Designing a minibinder for YLS8

The target is YLS8, a thioredoxin-like protein from seed plants. Its binding site spans helices, strands and loops, mixing aromatic and other oily side chains with charged and polar ones.

Target sequence: MSYLLPHLHSGWAVDQAILTEEARVVIIRFGHDWDDTCMQMDEVLAAVAEKIKNYAVIYVVDITEVPDFTTMYELYDPCTVMFFFRNKHIMIDLGTGNNNKINWALKNKQEFIDIVETVYHGARKGRGLVISPKDYSTKYRY

The starting binder, 65 residues in three helices: QRSEIRRAARSVAAALRSSESGEEPYRELFAILRPALKEVGGNLRKRIELFEEFRETLREVLESQ

The two are predicted to dock like this:
Amino acid sequence: MSYLLPHLHSGWAVDQAILTEEARVVIIRFGHDWDDTCMQMDEVLAAVAEKIKNYAVIYVVDITEVPDFTTMYELYDPCTVMFFFRNKHIMIDLGTGNNNKINWALKNKQEFIDIVETVYHGARKGRGLVISPKDYSTKYRY
Amino acid sequence: QRSEIRRAARSVAAALRSSESGEEPYRELFAILRPALKEVGGNLRKRIELFEEFRETLREVLESQ
């Protein structure tokens, strides 16, 4: 499914994507197309991309090809999704203790859409932190 | 810190005008920003904000030309 998403191949291309979008949320998945977690996340991302295109755009980045941000963004998980609006990184309180990124494969398409809508509406009001409509503090239950 | 960020942005802008790839300019970015990066240490939020400032400066430099 990752092949359906536009790829960014350099640190410059990543920064251009973040800088040039004035109306939409920029969503970037950092990882590898061959990684099992990224493959699960990318299935959701590819499925929702058209539905959210009026207020968000989704890119994928291979962190070996583009190592520029690994230390800066702490891209040490297999899969990382980050949100940007008009050059600002948008934090989201997911209940996980990590407001800077989604670092697991969120498998529910509507939940991802709801997150993106929340980010979009908050960021347009000038907010750098939004609160997720769903609490993910129990995402790894037994 | 601002002077280092502006110098990095100008260096990257100049390299991009002579190159089709941003990889080499971004590798040199960290050499210019390394003193500022040491000051922020392990604070992820401050590193993100540093990169936001770098991108804004880069936009300004490119638009002024």
């Amino acid at each position: 499914m990752s092949y359906l998403l536009p790829h960014l191949h350099s640190g410059w291309a990543v920064d251009q994507a973040i800088l040039t979008e004035e109306a939409r949320v920029v969503i970037i998945r950092f990882g590898h197309d061959w990684d099992d977690t990224c493959m699960q996340m990318d299935e959701v991302l590819a499925a929702v991309a058209e539905k959210i295109k009026n207020y968000a755009v989704i890119y994928v980045v291979d962190i070996t090809e583009v190592p520029d941000f690994t230390t800066m963004y702490e891209l040490y998980d297999p899969c990382t999704v980050m949100f940007f609006f008009r050059n600002k990184h948008i934090m989201i309180d997911l209940g996980t203790g990590n407001n800077n990124k989604i670092n697991w494969a969120l498998k529910n398409k509507q939940e991802f859409i709801d997150i993106v809508e929340t980010v979009y509406h908050g960021a347009r009001k000038g907010r750098g932190l939004v609160i997720s409509p769903k609490d993910y503090s129990t995402k790894y239950r037994y | 810190q601002r002077s280092e960020i502006r110098r990095a942005a100008r260096s990257v802008a100049a390299a991009l005008r002579s190159s089709e790839s941003g990889e080499e300019p971004y590798r040199e970015l960290f050499a210019i920003l390394r003193p500022a990066l040491k000051e922020v240490g392990g604070n992820l939020r401050k590193r993100i904000e540093l990169f936001e400032e770098f991108r804004e400066t880069l936009r300004e430099v490119l638009e002024s030309q």

Every structure here, and every gain, loss or tie, is computed rather than measured. Each step makes replacements in the binder and is compared with the reference, the best design so far.

1. Q: Does the binder gain or lose predicted affinity with L44→F, R47→M, E52→R and R55→Y, all in helix 3? On the target, these positions meet Y73/E74/N100, T71/M72/E74, N87/K88/H89 and D15/I18/L19/Y73/N87, respectively. A: Predicted affinity falls sharply, and no reliable pose emerges. Losing the arginines' salt bridges to target E74 and D15 may contribute, but no replacement is isolated.

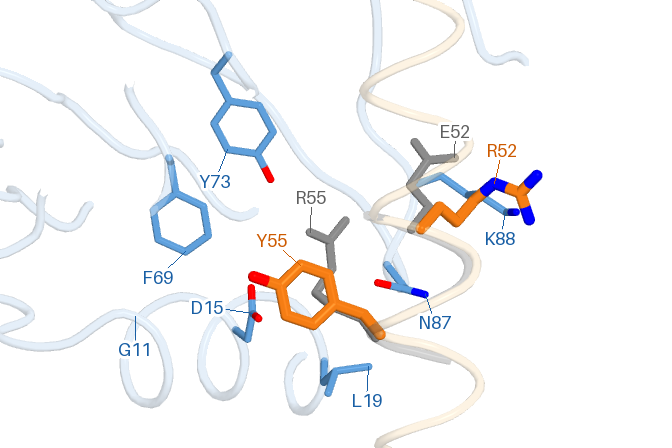
R55→Y and E52→R overlaid on the earlier pose near target D15, N87 and K88, with old side chains gray, new ones orange and target residues blue. Throughout, dashed lines are the polar contacts of just the one model drawn; a bond that most other predictions lack is treated as absent in the text.

2. Q: Consider F51→H, in helix 3, where phenylalanine rests against target D15, F69 and M72. Does it raise, lower or preserve modelled binding? A: It raises predicted binding and becomes the reference. Histidine still touches target F69 and M72, adds contact with Y73, and hydrogen-bonds to D15 and Y73. A polar ring probably suits this partly oily, partly polar pocket.

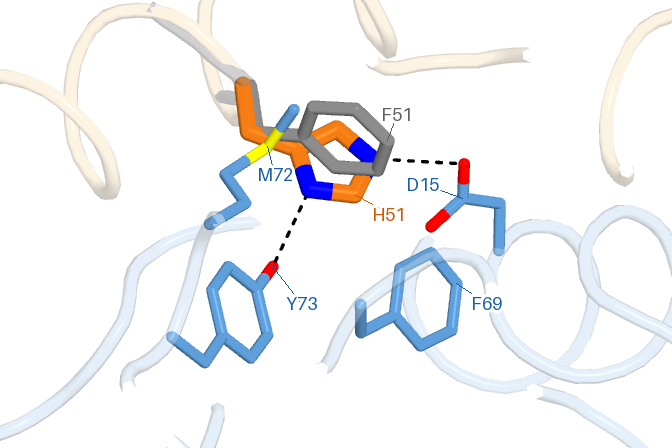
F51→H with target D15, F69, M72 and Y73.

3. Q: Compare the reference with H51→I, which swaps that hydrogen-bonding ring for a branched hydrocarbon. Which is predicted to bind more tightly? A: The reference, by a wide computed margin. Isoleucine touches target M72 and Y73 but loses F69 and the hydrogen bonds, suggesting that oiliness alone serves this pocket poorly.

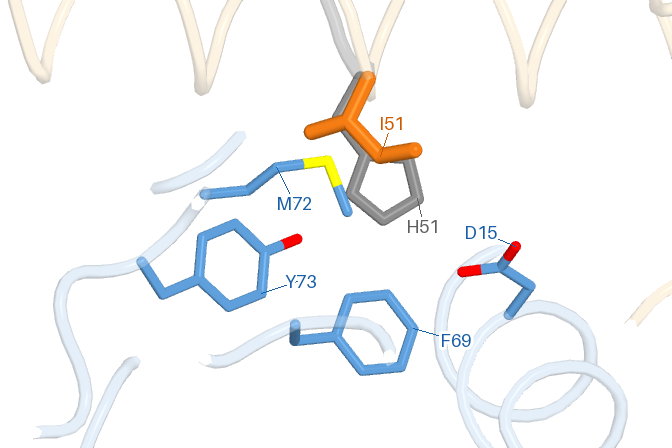
H51→I with target D15, F69, M72 and Y73.

4. Q: Binder L29, in helix 2, has no lasting target contact. Is the binder expected to attach better after L29→M? A: No, it is predicted to attach less well. Methionine also makes no lasting contact, while binder H51 stops packing against target Y73 and binder L62 leaves target W12. The effect is presumably indirect.

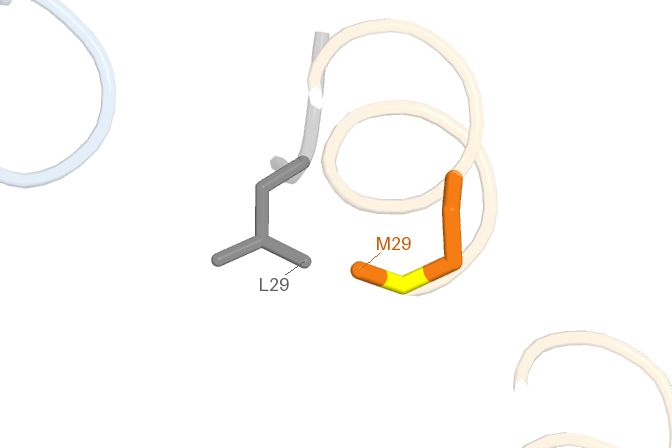
L29→M, with the old binder overlaid on the new pose and no target residue close enough to draw.

5. Q: Do R27→G, R47→K, H51→N and L62→F tend to improve or spoil computed binding? Binder R27 grazes target E65, P67 and D68, R47 holds target M72 and E74, H51 occupies its pocket, and L62 touches target W12. A: They spoil predicted binding badly. Lysine keeps the salt bridge and asparagine the hydrogen bonds, but position 51 loses target F69, and 62 loses target W12. Poorer packing and a helix-loosening glycine are plausible causes.

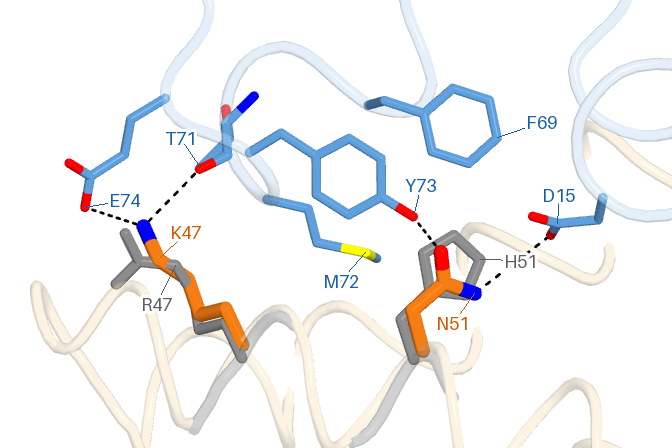
H51→N and R47→K with target D15, M72, Y73 and E74.

6. Q: Is modelled affinity gained or lost with L29→P, F30→I, R47→K and R55→S? Binder L29 lies off the interface, F30 touches target T71 and M72, and the arginines pair with target E74 and D15. A: Much predicted affinity is lost, leaving no dependable pose. Proline may disrupt helix 2, and serine is probably too short to replace arginine's contacts.

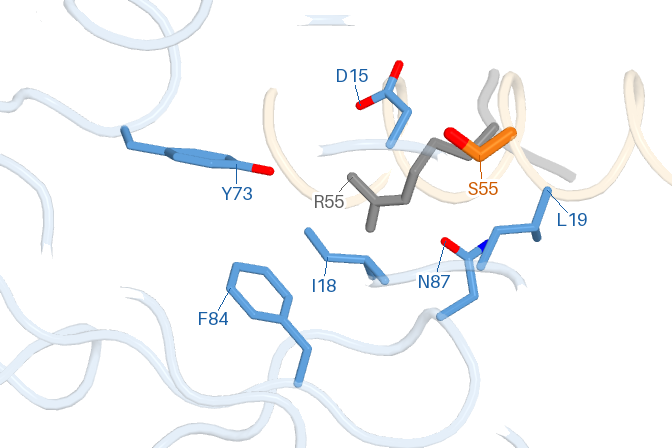
R55→S with target D15, I18, L19, Y73 and N87.

7. Q: Consider E23→F, Y26→E, R45→P and E52→G, whose original residues touch target S10, G11/W12/D15, H89/M91 and N87/K88/H89, respectively. Does computed binding rise, fall or hold? A: Predicted binding falls. Binder E26 puts negative charge beside target D15, where tyrosine made a hydrogen bond, and positions 45 and 52 lose their bonds to target H89. Repulsion and a less stable helix 3 could both matter.

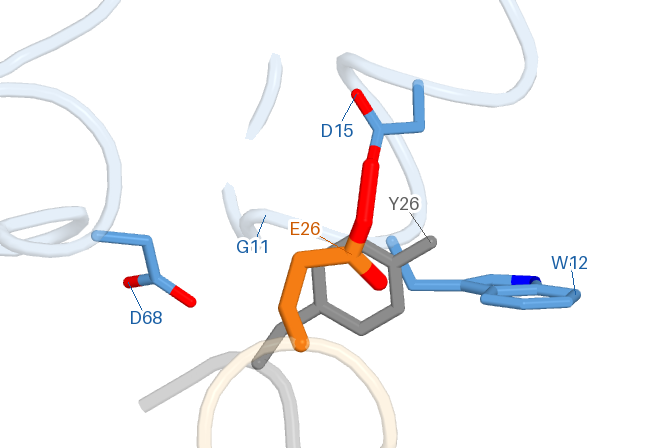
Y26→E with target G11, W12, D15 and D68.

8. Q: Which is expected to bind more tightly, the reference or a variant with I48→V, E52→D, R55→V and L58→F? Binder I48 touches target Y73 and H89, E52 and R55 both bond to target N87, and L58 touches target W12. A: The reference is predicted to be far tighter; the variant cannot be placed reliably. Valine cannot reproduce arginine's polar bonds, a plausible cause that this step does not isolate.

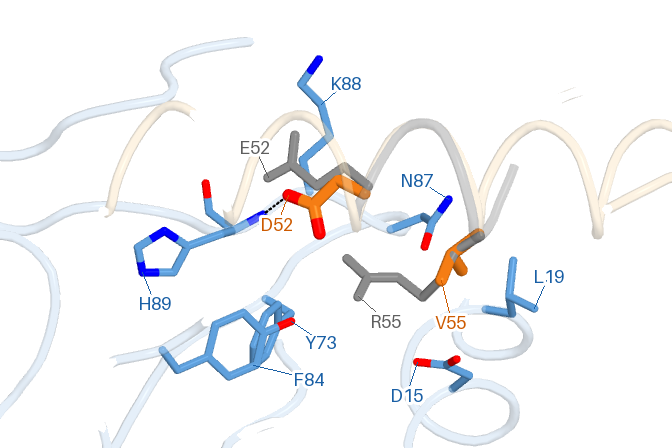
R55→V and E52→D with target D15, N87, K88 and H89.

9. Q: Is the binder predicted to attach better with R47→K alone? The arginine bonds to target M72's backbone and pairs with target E74. A: No, modelled attachment is about as before, so the reference stays. Lysine keeps the salt bridge and bonds to target T71's backbone instead. Either positive side chain appears adequate.

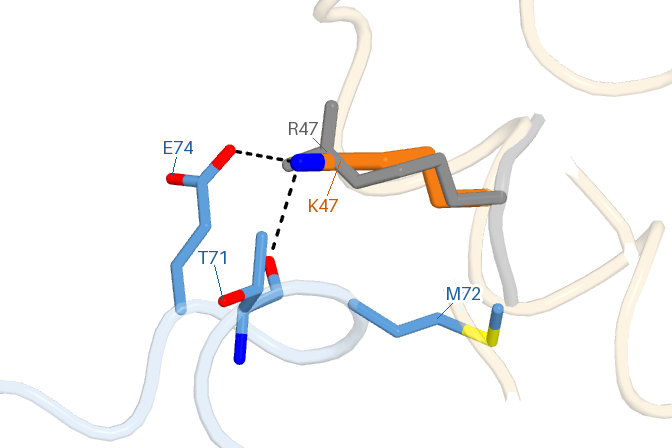
R47→K with target T71, M72 and E74.

10. Q: Do G22→H, Y26→L, L33→F and R45→H improve or spoil modelled binding? Binder G22 has no lasting contact, L33 grazes target M72, and Y26 and R45 hydrogen-bond to target D15 and H89, respectively. A: They greatly weaken predicted binding. Both hydrogen bonds vanish, and binder L26 touches only target W12. These losses may outweigh a new salt bridge from binder E52 to target K88.

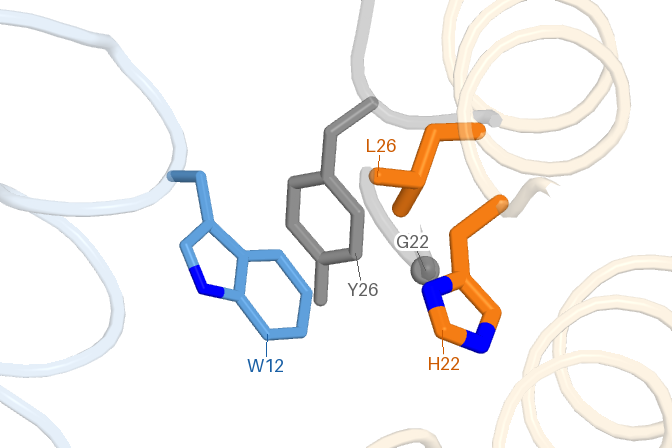
Y26→L and G22→H with target W12, the old binder overlaid on the new pose.

11. Q: Does R55→H gain or lose computed affinity? This helix 3 arginine lies against target I18 and L19, pairs with D15, and hydrogen-bonds to Y73 and N87. A: It loses predicted affinity heavily, with no trustworthy pose. Histidine, shorter and mostly neutral, probably cannot span that network.

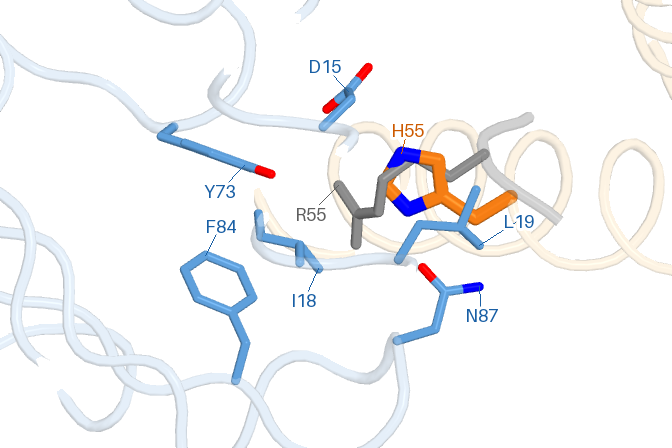
R55→H with target D15, I18, L19, Y73 and N87.

12. Q: Consider Y26→R, L37→S, L58→V and R59→Y. The originals meet target G11/W12/D15, M72 (faintly), W12 and L19, respectively. Is predicted binding raised, lowered or preserved? A: Computed binding is much lower. Binder R26 forms salt bridges with target D15 and D68, but positions 58 and 62 leave target W12, and 59 loses its bond to target L19's backbone. The new charge pairs apparently cannot compensate.

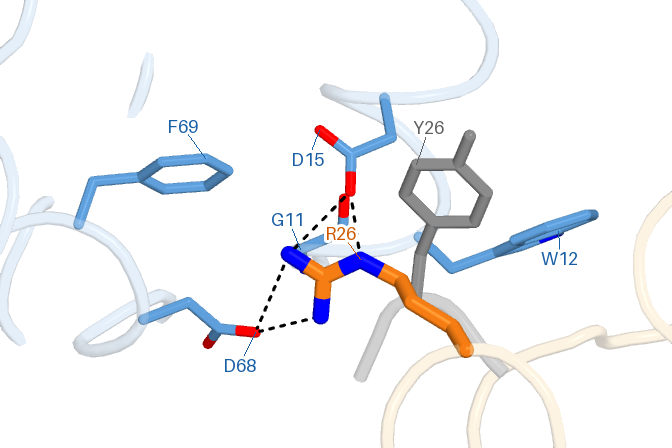
Y26→R with target W12, D15 and D68, the old binder overlaid on the new pose.

13. Q: Compare the reference with R55→N, which puts a small amide where arginine links target D15, Y73 and N87. Which is predicted to bind more tightly? A: The reference, by far, in the prediction. The variant has no convincing pose, suggesting that hydrogen-bonding ability without reach or charge is insufficient.

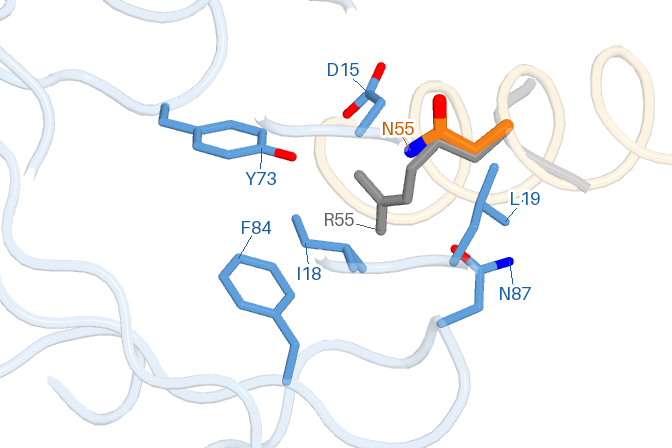
R55→N overlaid on the earlier pose near target D15, Y73 and N87.

14. Q: Is the binder expected to attach better after G22→L, E23→I, L44→E and T57→I? Binder E23 touches target S10, and L44 touches target Y73, E74 and N100; the others lack lasting contacts. A: No, predicted attachment is far poorer and the pose uncertain. Glutamate near target E74 may be unfavorable, though its share is unknown.

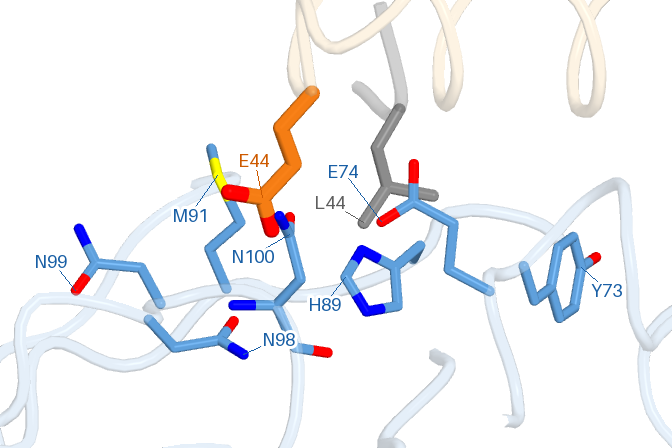
L44→E overlaid on the earlier pose near target Y73, E74 and N100.

15. Q: Does L44→E improve or spoil modelled binding alongside Q1→N, L29→M and I32→V? Of the originals, only binder L44 steadily touches the target, around E74. A: The combination spoils predicted binding. Binder E44 pairs with target K101 but sits near negative E74, while binder L58 and L62 leave target W12. Repulsion is plausible, but L29→M was also unfavorable alone.

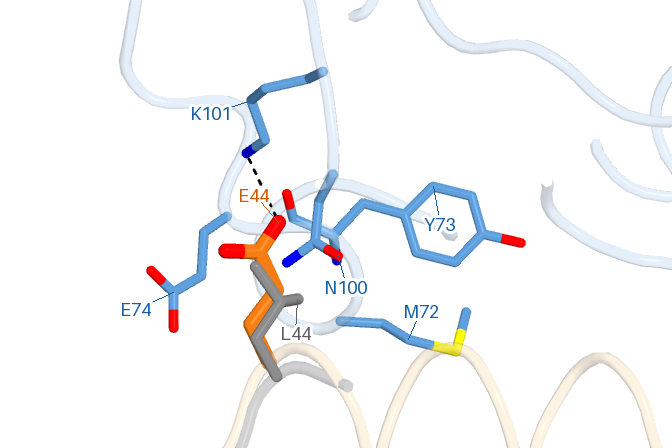
L44→E with target Y73, E74, N100 and K101.

16. Q: Is computed affinity gained or lost with R55→W, which puts a large ring where arginine meets target D15, I18 and L19? A: Predicted affinity drops steeply, without a reliable pose. Bulk seems no substitute for a flexible, positively charged side chain.

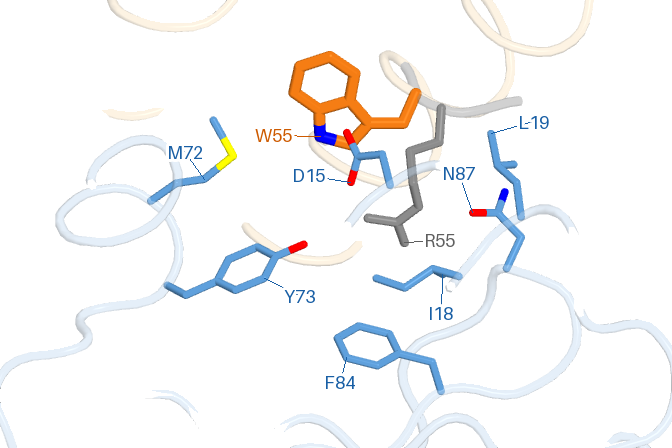
R55→W overlaid on the earlier pose near target D15, I18, L19 and N87.

17. Q: Consider A8→V, R10→E, R47→K and E52→D. Binder A8 and R10, in helix 1, lack lasting contacts; R47 meets target M72 and E74, and E52 meets target N87, K88 and H89. Does modelled binding rise, fall or hold? A: Predicted binding rises greatly, making this the reference. Binder K47 keeps the salt bridge, and D52 retains target K88 and H89. Binder L16 and E23 gain hydrogen bonds to target W12 and S10, and binder I48 reaches target M82, although some contacts go, including binder R55's bond to target Y73. Since R47→K was neutral alone, the other replacements or their combination probably matter, but the contacts do not single out a cause.

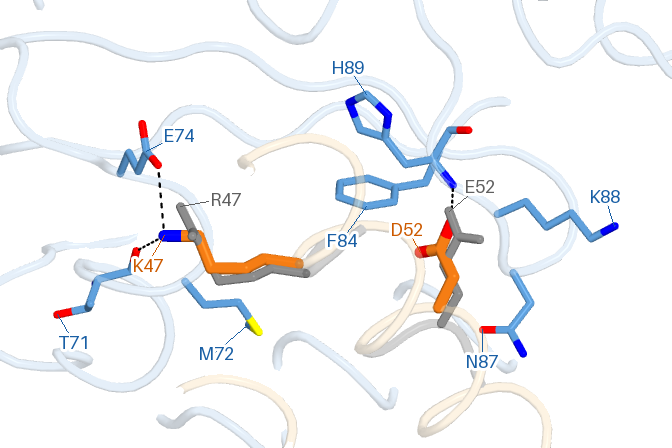
R47→K and E52→D with target T71, E74, K88 and H89.

The best design carries A8→V, R10→E, R47→K, F51→H and E52→D. It has a confidently modelled interface and is predicted to bind far better than the start.

Final sequence: QRSEIRRVAESVAAALRSSESGEEPYRELFAILRPALKEVGGNLRKKIELHDEFRETLREVLESQ

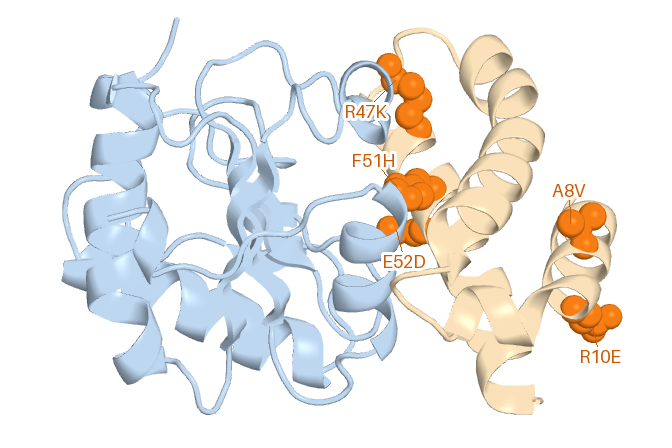
The final complex, with the target pale blue, the binder pale orange and side chains that differ from the start as orange spheres.

The predictions favor an interface built on binder helix 3. Position 55 wants arginine, reaching target D15 and N87; every replacement tried there fares far worse. Position 51 does best with histidine, which combines ring packing with hydrogen bonds to target D15 and Y73. Position 47 accepts lysine or arginine opposite target E74.

Support for the surrounding choices is less direct, because they change only in groups. The favored binder has tyrosine at 26, arginine at 45, aspartate at 52, and oily side chains at 30, 44, 48 and 62. The predictions caution against acids beside target D15 or E74, new prolines or glycines within helices, and lost packing around target W12.